Side-chain replacements in a minibinder against a Legionella hemerythrin-like protein

A phenylalanine projecting from one helix marked the site studied here, on a hemerythrin-like domain-containing protein from Legionella. The target sequence, which may be one domain of that protein, was: MSIYTFIKKDHRNVEELLAKIEKLEYDQIELRNDLFNKLQAKILVHSKAEEKIFYSPLQRFSLTEEEIKHAKEEHAKVEHMLERLSDSSLNGAGWFHLFTTMAATIRHHIREEESQIFEDAEVELSSEKAQEMEIAMKNEERKIEHNIHPHMR

The starting minibinder, 72 residues long, was: SFERAASTLEQRFERTVAGGDLDPDVLEPLLARVGAVIEALVADTSNGDPAVRADVDRRLDILEYRIYRLLQ

Folding the sequences together gives this model.
């Protein structure tokens, strides 16, 4: 198993949550909020671990430096939209419109990452390094998830 | 009136969905009309009955939501 398979698995989970929310009826507010909270947690845990474990080493290579800079900008853009979507003053069609805008940004990011970024990363990273990164990514996500739930041991 | 406009757009939406004509070239003009009525309602300073205004606002918001969802 490699960092690429691990990241793809996270992306499929994110895409599933996006699709579930996009199918909701207008008045399914409690379910929407529950699914959104799960989505937000998954995105933030994934993005933070990915930047530390996968992006930071890749940012040091000239081949991948600019792609990683762009990918980090997309992470920040999504985080900003998540913050806006968390604001209780935004509801109804306005909320949904912003949500679908964020979803399009996420899907675009996933497509670029799984194609161009992964291809260039495989030029720079050995298969052994990619296996090491998978383990480190998994451990980092657990660490970040524990910090979200500070009263759990 | 805004109430009649909401009813007209709701009926057109229901006919569109019932006809199965869900392509963006049909839905986007309908969305634009819904948006225009919402903008007019926001700009209206006549201060009609607040309950009627709230009902129209909610109905247009639901309609806008449903169109966005179909355009996915």
């Amino acid at each position: 198993m490699s960092i690429y398979t691990f990241i793809k698995k996270d992306h499929r989970n994110v895409e599933e949550l996006l699709a579930k929310i996009e199918k909701l009826e207008y008045d399914q507010i409690e379910l929407r909020n529950d699914l959104f909270n799960k989505l937000q947690a998954k995105i933030l845990v994934h993005s933070k671990a990915e930047e530390k474990i996968f992006y930071s080493p890749l940012q040091r290579f000239s081949l991948t430096e600019e792609e990683i800079k762009h990918a980090k900008e997309e992470h920040a853009k999504v985080e900003h939209m998540l913050e806006r979507l968390s604001d209780s003053s935004l509801n109804g069609a306005g909320w949904f419109h912003l949500f679908t805008t964020m979803a399009a940004t996420i899907r675009h990011h996933i497509r670029e990452e799984e194609s161009q970024i992964f291809e260039d990363a495989e030029v720079e990273l050995s298969s052994e390094k990619a296996q090491e990164m998978e383990i480190a990514m998994k451990n980092e996500e657990r660490k970040i998830e524990h910090n979200i739930h500070p009263h759990m041991r | 009136s805004f109430e009649r406009a909401a009813s007209t757009l709701e009926q057109r939406f229901e006919r569109t969905v019932a006809g199965g004509d869900l392509d963006p070239d049909v839905l986007e003009p309908l969305l634009a009309r819904v948006g225009a009525v919402i903008e007019a309602l926001v700009a209206d300073t006549s201060n009609g009955d607040p309950a009627v205004r709230a009902d129209v606002d909610r109905r247009l918001d639901i309609l806008e939501y449903r169109i966005y969802r179909l355009l996915q």

All structures were computed, and every statement about binding rests on a prediction of interface quality, with nothing measured. Each mutant was compared with the parent sequence, meaning the best design up to that point.

The phenylalanine was the target's Phe96, which shared a helix with Ala93, His97 and Thr100. Beside it lay the target's Glu22 and Lys23, leading into a loop of Leu24, Glu25 and Tyr26. The starting binder met this surface with its third helix and terminal Gln72.

The replacement T16R, in the binder's first helix, was predicted to diminish binding greatly. Thr16 had made no lasting contact with the target, and the mutant could not be placed reliably, so the contacts offered no explanation.

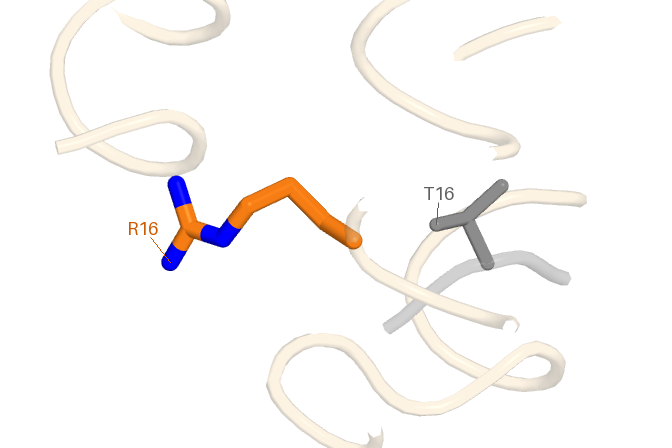
T16R overlaid on the parent pose with no target residue in range; close-ups show old side chains in gray, new ones in orange and target residues in blue. Only one of the repeated predictions is pictured each time, with dashes for its possible hydrogen bonds; the text counts only contacts that most of the models share.

With Y68W, in the third helix, the modelled interface deteriorated sharply. The binder's Tyr68 had rested against the target's Ala93, Phe96 and His97, whereas the tryptophan mutant had no dependable binding mode. Aromatic character alone was evidently insufficient, perhaps because the larger indole fitted this surface poorly.

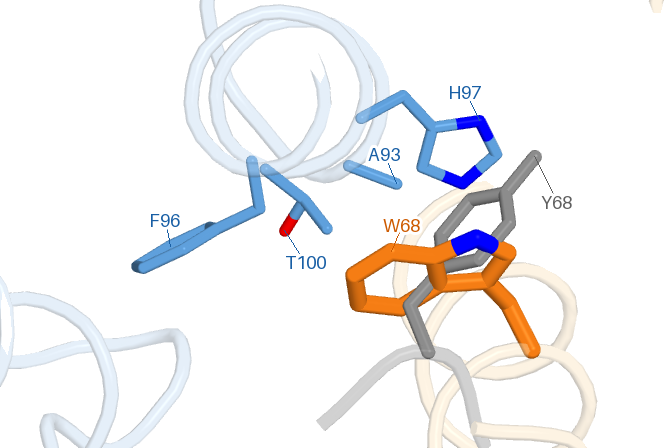
Y68W with target Ala93, Phe96, His97 and Thr100.

Y68K also ranked far worse, and its position on the target was uncertain. A flexible, charged lysine presumably could not reproduce the flat face that tyrosine had offered to the target's Phe96 and His97.

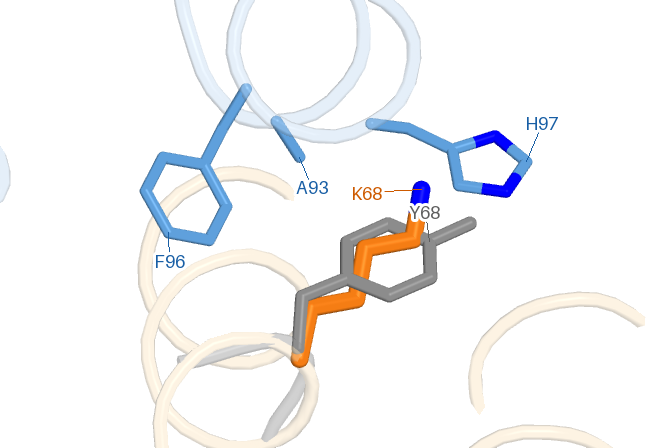
Y68K overlaid on the parent pose, with target Ala93, Phe96 and His97.

The Y65S mutant was expected to be a much weaker binder. The binder's Tyr65, in the third helix, had hydrogen-bonded to the backbone of the target's Leu24 while lying against Glu25, Tyr26, Ala93 and Phe96. No trustworthy complex emerged with serine, which retains a hydroxyl but was probably too short to span the loop and helix.

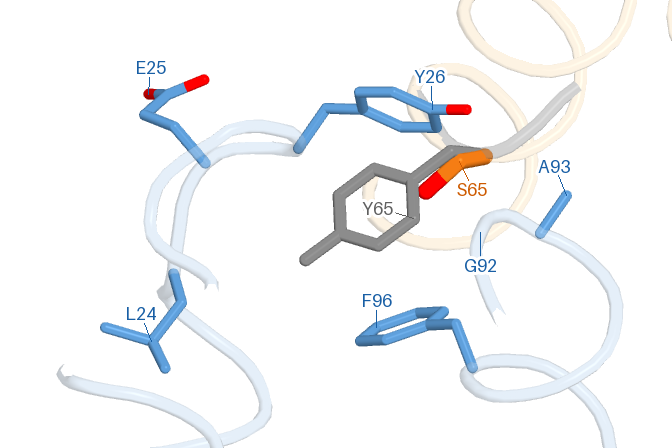
Y65S overlaid on the parent pose, with target Leu24, Glu25, Tyr26, Ala93 and Phe96.

Together, Y65F and R69L were predicted to impair binding severely, leaving the docking unresolved. The binder's Arg69, a helical turn beyond Tyr65, had formed a salt bridge with the target's Glu25, hydrogen-bonded to the Leu24 backbone and touched Lys23 and Phe96. Neither new side chain can donate a hydrogen bond, a plausible cause, although their separate effects were unknown.

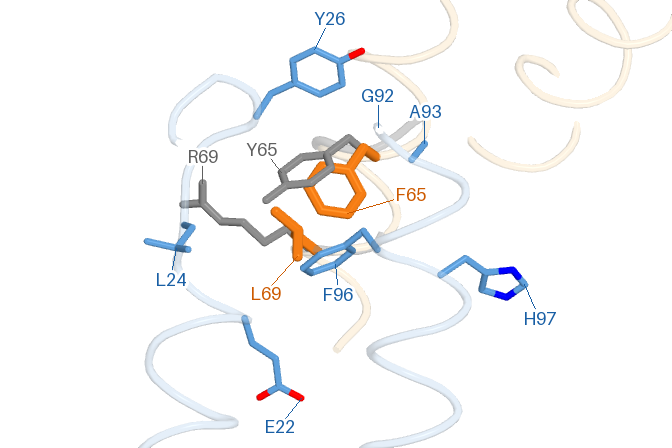
Y65F and R69L overlaid on the parent pose, with target residues including Leu24, Tyr26 and Phe96.

The pair R69Y and Q72N ranked far worse than the parent sequence and gave no reliable placement. It removed the charge that had paired with the target's Glu25 and shortened the binder's terminal residue, which had leaned on the target's Glu22 and Thr100. This mutant could not distinguish between those changes.

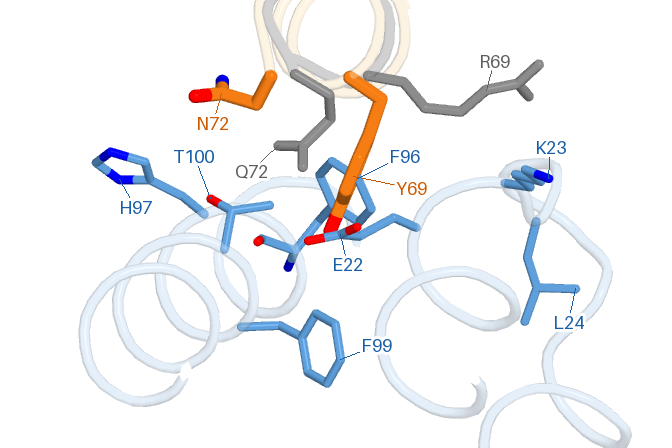
R69Y and Q72N overlaid on the parent pose, with target residues including Glu22, Lys23, Phe96 and Thr100.

R69Y alone was likewise predicted to diminish binding greatly, again without a settled binding mode. The replacement at binder position 69 was therefore sufficient for a large loss, suggesting that a neutral ring was a poor substitute for arginine beside the target's acidic Glu25.

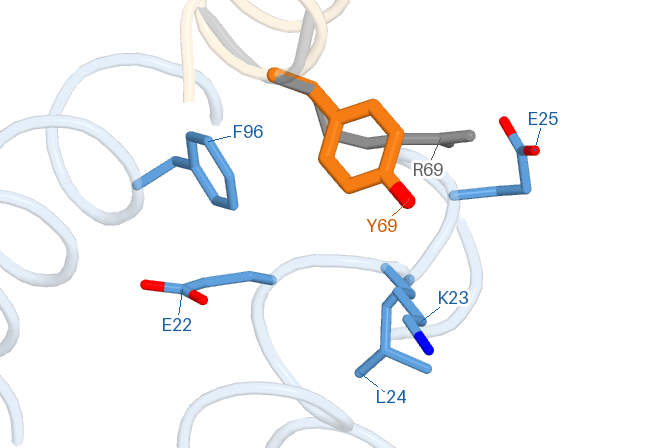
R69Y overlaid on the parent pose, with target Glu22, Lys23, Leu24, Glu25 and Phe96.

With V26I and R33A, both in the binder's second helix, the modelled interface improved, and this mutant became the parent sequence. Neither position held a steady target contact before or after, and the binder's Arg69 actually lost its hydrogen bond to the target's Leu24 backbone. The contacts did not explain the gain, nor could it be assigned to either replacement.

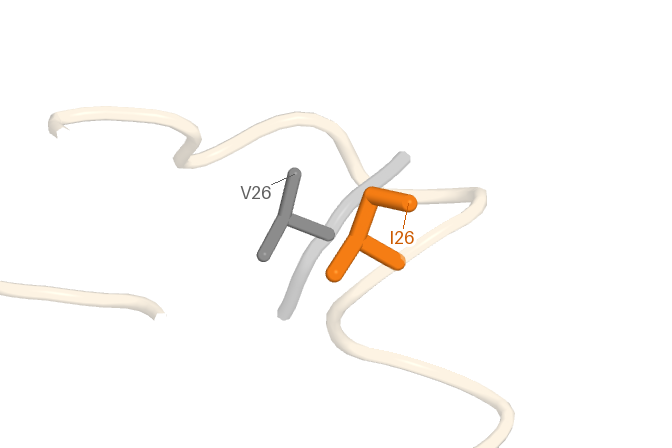
V26I, with no target residue near enough to be drawn.

E64Y, in the third helix, was predicted to boost binding and was carried forward. The binder's Glu64 had only rested against the target's Ala93, whereas Tyr64 lay across Phe96, His97 and Thr100 and hydrogen-bonded to His97 and Thr100. A ring tipped with a hydroxyl seemed well suited to this partly aromatic, partly polar patch.

The binder also shifted, bringing its second helix into the interface: Ile38 met the target's Ala93 and His97, and Glu39 hydrogen-bonded to His97. The binder's Tyr65 and Tyr68 left the target's Ala93, and its Asp61 lost a hydrogen bond to that residue's backbone.

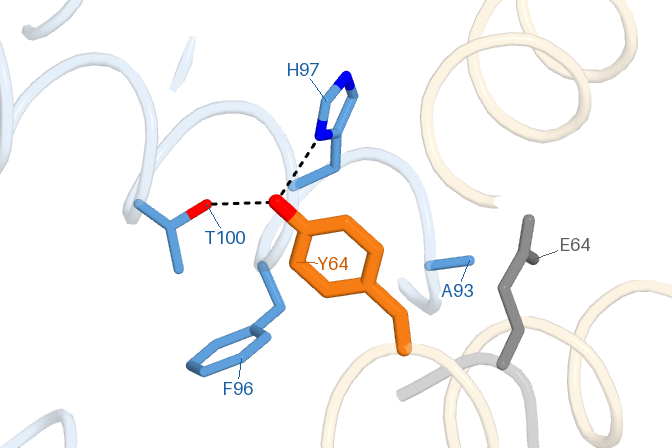
E64Y with target Ala93, Phe96, His97 and Thr100.

The combination of I26D and Y68M was expected to give a far weaker binder, and no credible complex was obtained. In the shifted parent, the binder's Tyr68 had hydrogen-bonded to the target's Glu22 and lain against Glu22, Phe96 and Thr100. Methionine lacks both ring and hydroxyl. Aspartate at binder position 26, which had no steady target contact, might also have disturbed the fold, so the cause remained ambiguous.

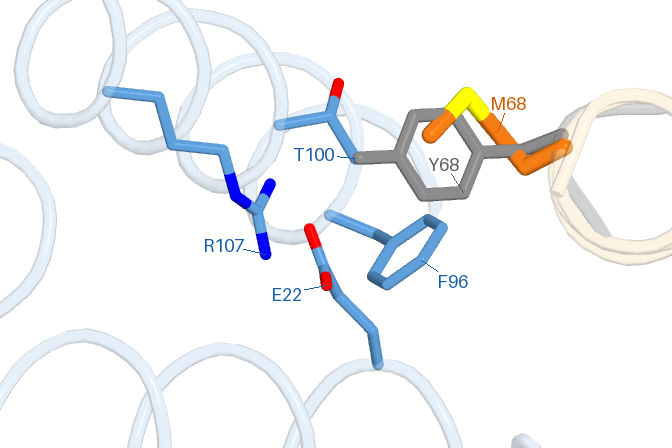
Y68M overlaid on the parent pose, with target Glu22, Phe96, Thr100 and Arg107.

E39Q, in the second helix, ranked much worse. The binder's Gln39 still touched the target's His97 but lacked the hydrogen bond made by glutamate, and the bond from the binder's Tyr64 to His97 disappeared too. The carboxylate, a stronger acceptor than an amide, may have held the histidine in an orientation that served both partners.

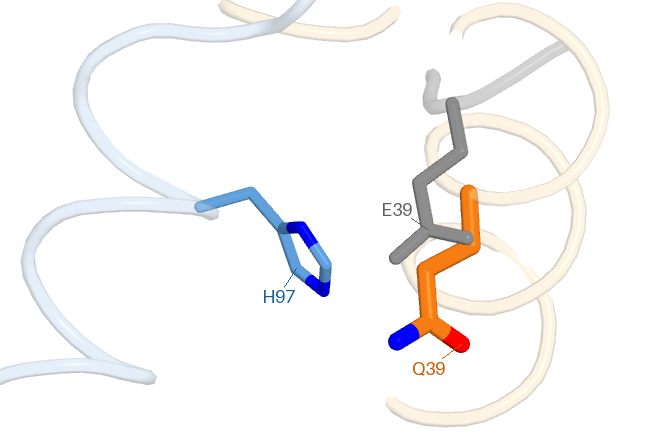
E39Q with target His97.

On introducing R58E into the third helix, the modelled interface deteriorated markedly. The binder's Arg58 had merely grazed the target's Tyr26, and glutamate made no steady contact. Losses appeared elsewhere: the binder's Ile38 left the target's Ala93, its Asp57 lost a hydrogen bond to the Ala93 backbone, and its Tyr64 left the target's Thr100. Reversing a charge near the binder's own Asp57 and Asp61 may have unsettled this stretch.

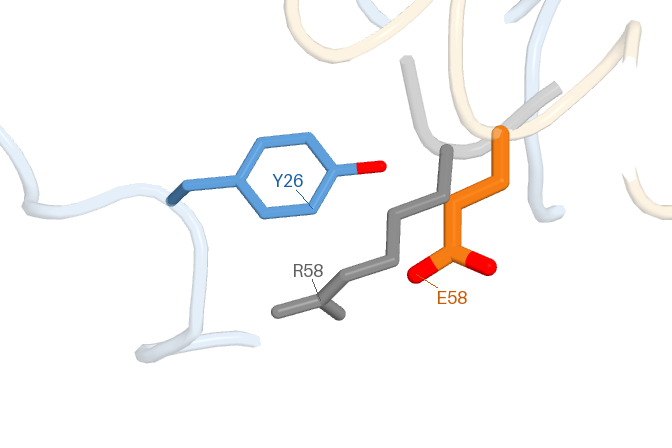
R58E with target Tyr26.

V42I combined with R58E was predicted to impair binding strongly. The binder's Val42, in the second helix, had brushed the target's Leu90 and Gly94, but isoleucine kept no steady contact, while Glu58 grazed the target's Tyr26. The binder's Ile38 and Asp57 again lost their interactions with the target's Ala93, and its Glu39 no longer nestled against His97. Since R58E alone had a large effect, little could be concluded about V42I.

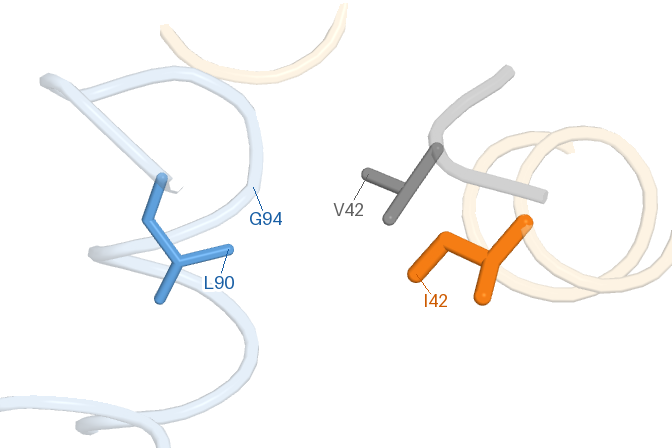
V42I with target Leu90 and Gly94.

Y65A ranked far below the parent sequence. The binder's Tyr65 had retained its hydrogen bond to the target's Leu24 backbone and its contacts with Glu25, Tyr26 and Phe96. Alanine kept none of them and the binder moved, consistent with a need for reach at this position.

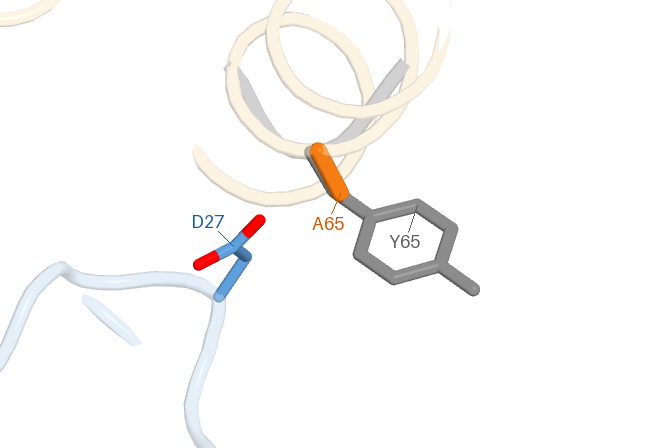
Y65A with the parent binder overlaid on the mutant pose, and target Asp27.

R69D was predicted to diminish binding substantially. The binder's Arg69 had only skimmed the target's Glu22, Lys23 and Leu24 in this parent, yet aspartate made no steady contact and the binder docked differently. A negative charge near the target's Glu22 and Glu25 was probably unfavorable.

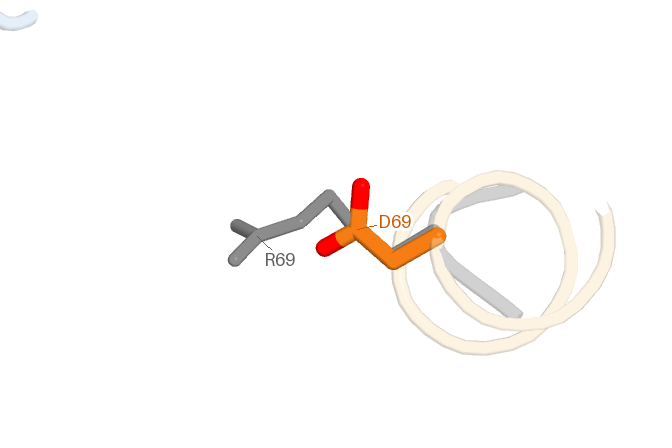
R69D with the parent binder overlaid on the mutant pose, and no target residue in range.

The Y68N mutant was expected to be a much weaker binder and could not be positioned with confidence. Asparagine can donate hydrogen bonds, but it likely lacked the length and surface with which tyrosine had reached the target's Glu22 while covering Phe96 and Thr100.

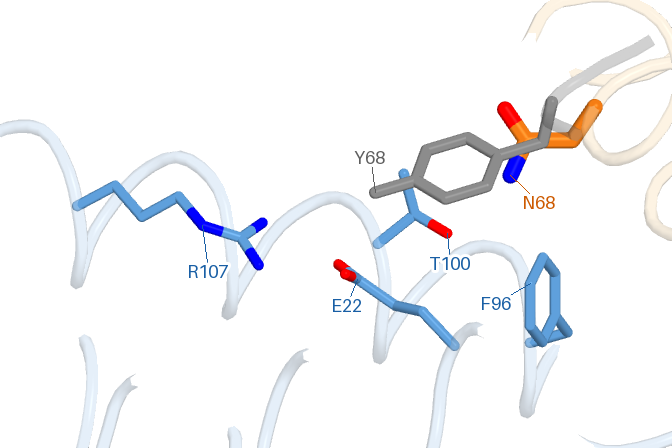
Y68N with target Glu22, Phe96, Thr100 and Arg107.

D61S, in the third helix, left predicted binding essentially unchanged and was not adopted. The binder's Asp61 had touched the target's Gly92 and Ala93, and serine kept the Ala93 contact. The carboxylate thus appeared dispensable in this arrangement.

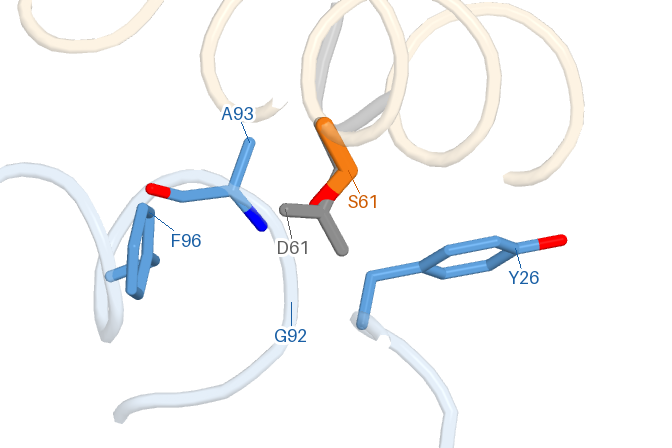
D61S with target Tyr26, Gly92, Ala93 and Phe96.

Y65R was predicted to improve binding greatly and became the parent sequence. Like tyrosine, the binder's Arg65 hydrogen-bonded to the target's Leu24 backbone and lay against Tyr26 and Phe96. Its contact with the target's Glu25 was lost, as was that between the binder's Asp61 and the target's Gly92, so added contacts did not account for the gain. Arginine preserved the reach and the hydrogen-bond donor, and its positive charge may have complemented the nearby aromatic rings and acidic residues.

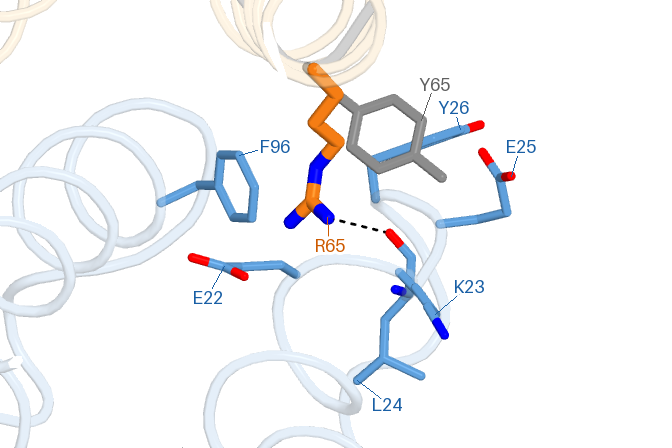
Y65R with target Glu22, Lys23, Leu24, Glu25, Tyr26 and Phe96.

With Y68R, the modelled interface deteriorated severely and no reliable complex was found. Although arginine might have paired with the target's Glu22, it apparently could not replace the tyrosine ring against Phe96 and Thr100. Repulsion from the target's nearby Arg107 was also possible.

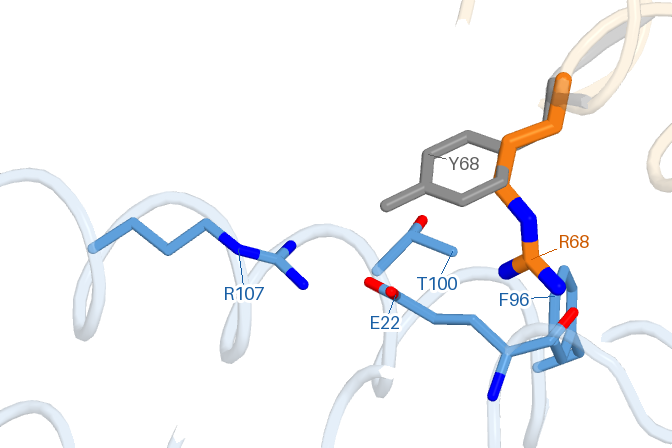
Y68R overlaid on the parent pose, with target Glu22, Phe96, Thr100 and Arg107.

The best design overall carried V26I, R33A, E64Y and Y65R. It ranked far better than the starting minibinder and had a confidently predicted interface. Its sequence was: SFERAASTLEQRFERTVAGGDLDPDILEPLLAAVGAVIEALVADTSNGDPAVRADVDRRLDILYRRIYRLLQ

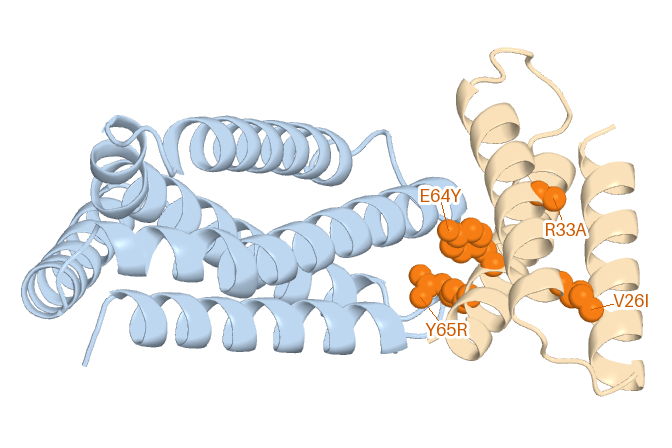
The final complex, with the target in pale blue, the binder in pale orange and side chains that differ from the start as orange spheres.

The predictions favored surrounding the target's Phe96 with large side chains that also hydrogen-bond, at binder positions 64, 65 and 68. Tyrosine at 64 served the target's His97 and Thr100, and tyrosine at 68, preferred over every alternative tried, reached Glu22. Position 65 called for a long donor to the target's Leu24 backbone, with arginine ahead of tyrosine. The binder's Arg69 completed this edge in the final model, bonding to the same backbone and forming a salt bridge with the target's Glu25.

Around that core, the models favored glutamate at binder position 39 against the target's His97. The binder's Ile38 and Asp57 engaged the target's Ala93, and its Arg58, Asp61 and Ile62 lay against Tyr26, although serine was tolerated at 61. The changes to avoid, by these predictions, were short side chains at binder position 65, loss of the tyrosine at 68, acidic residues at 58 or 69, tyrosine at 69, an amide at 39 and, for reasons unexplained, arginine at 16.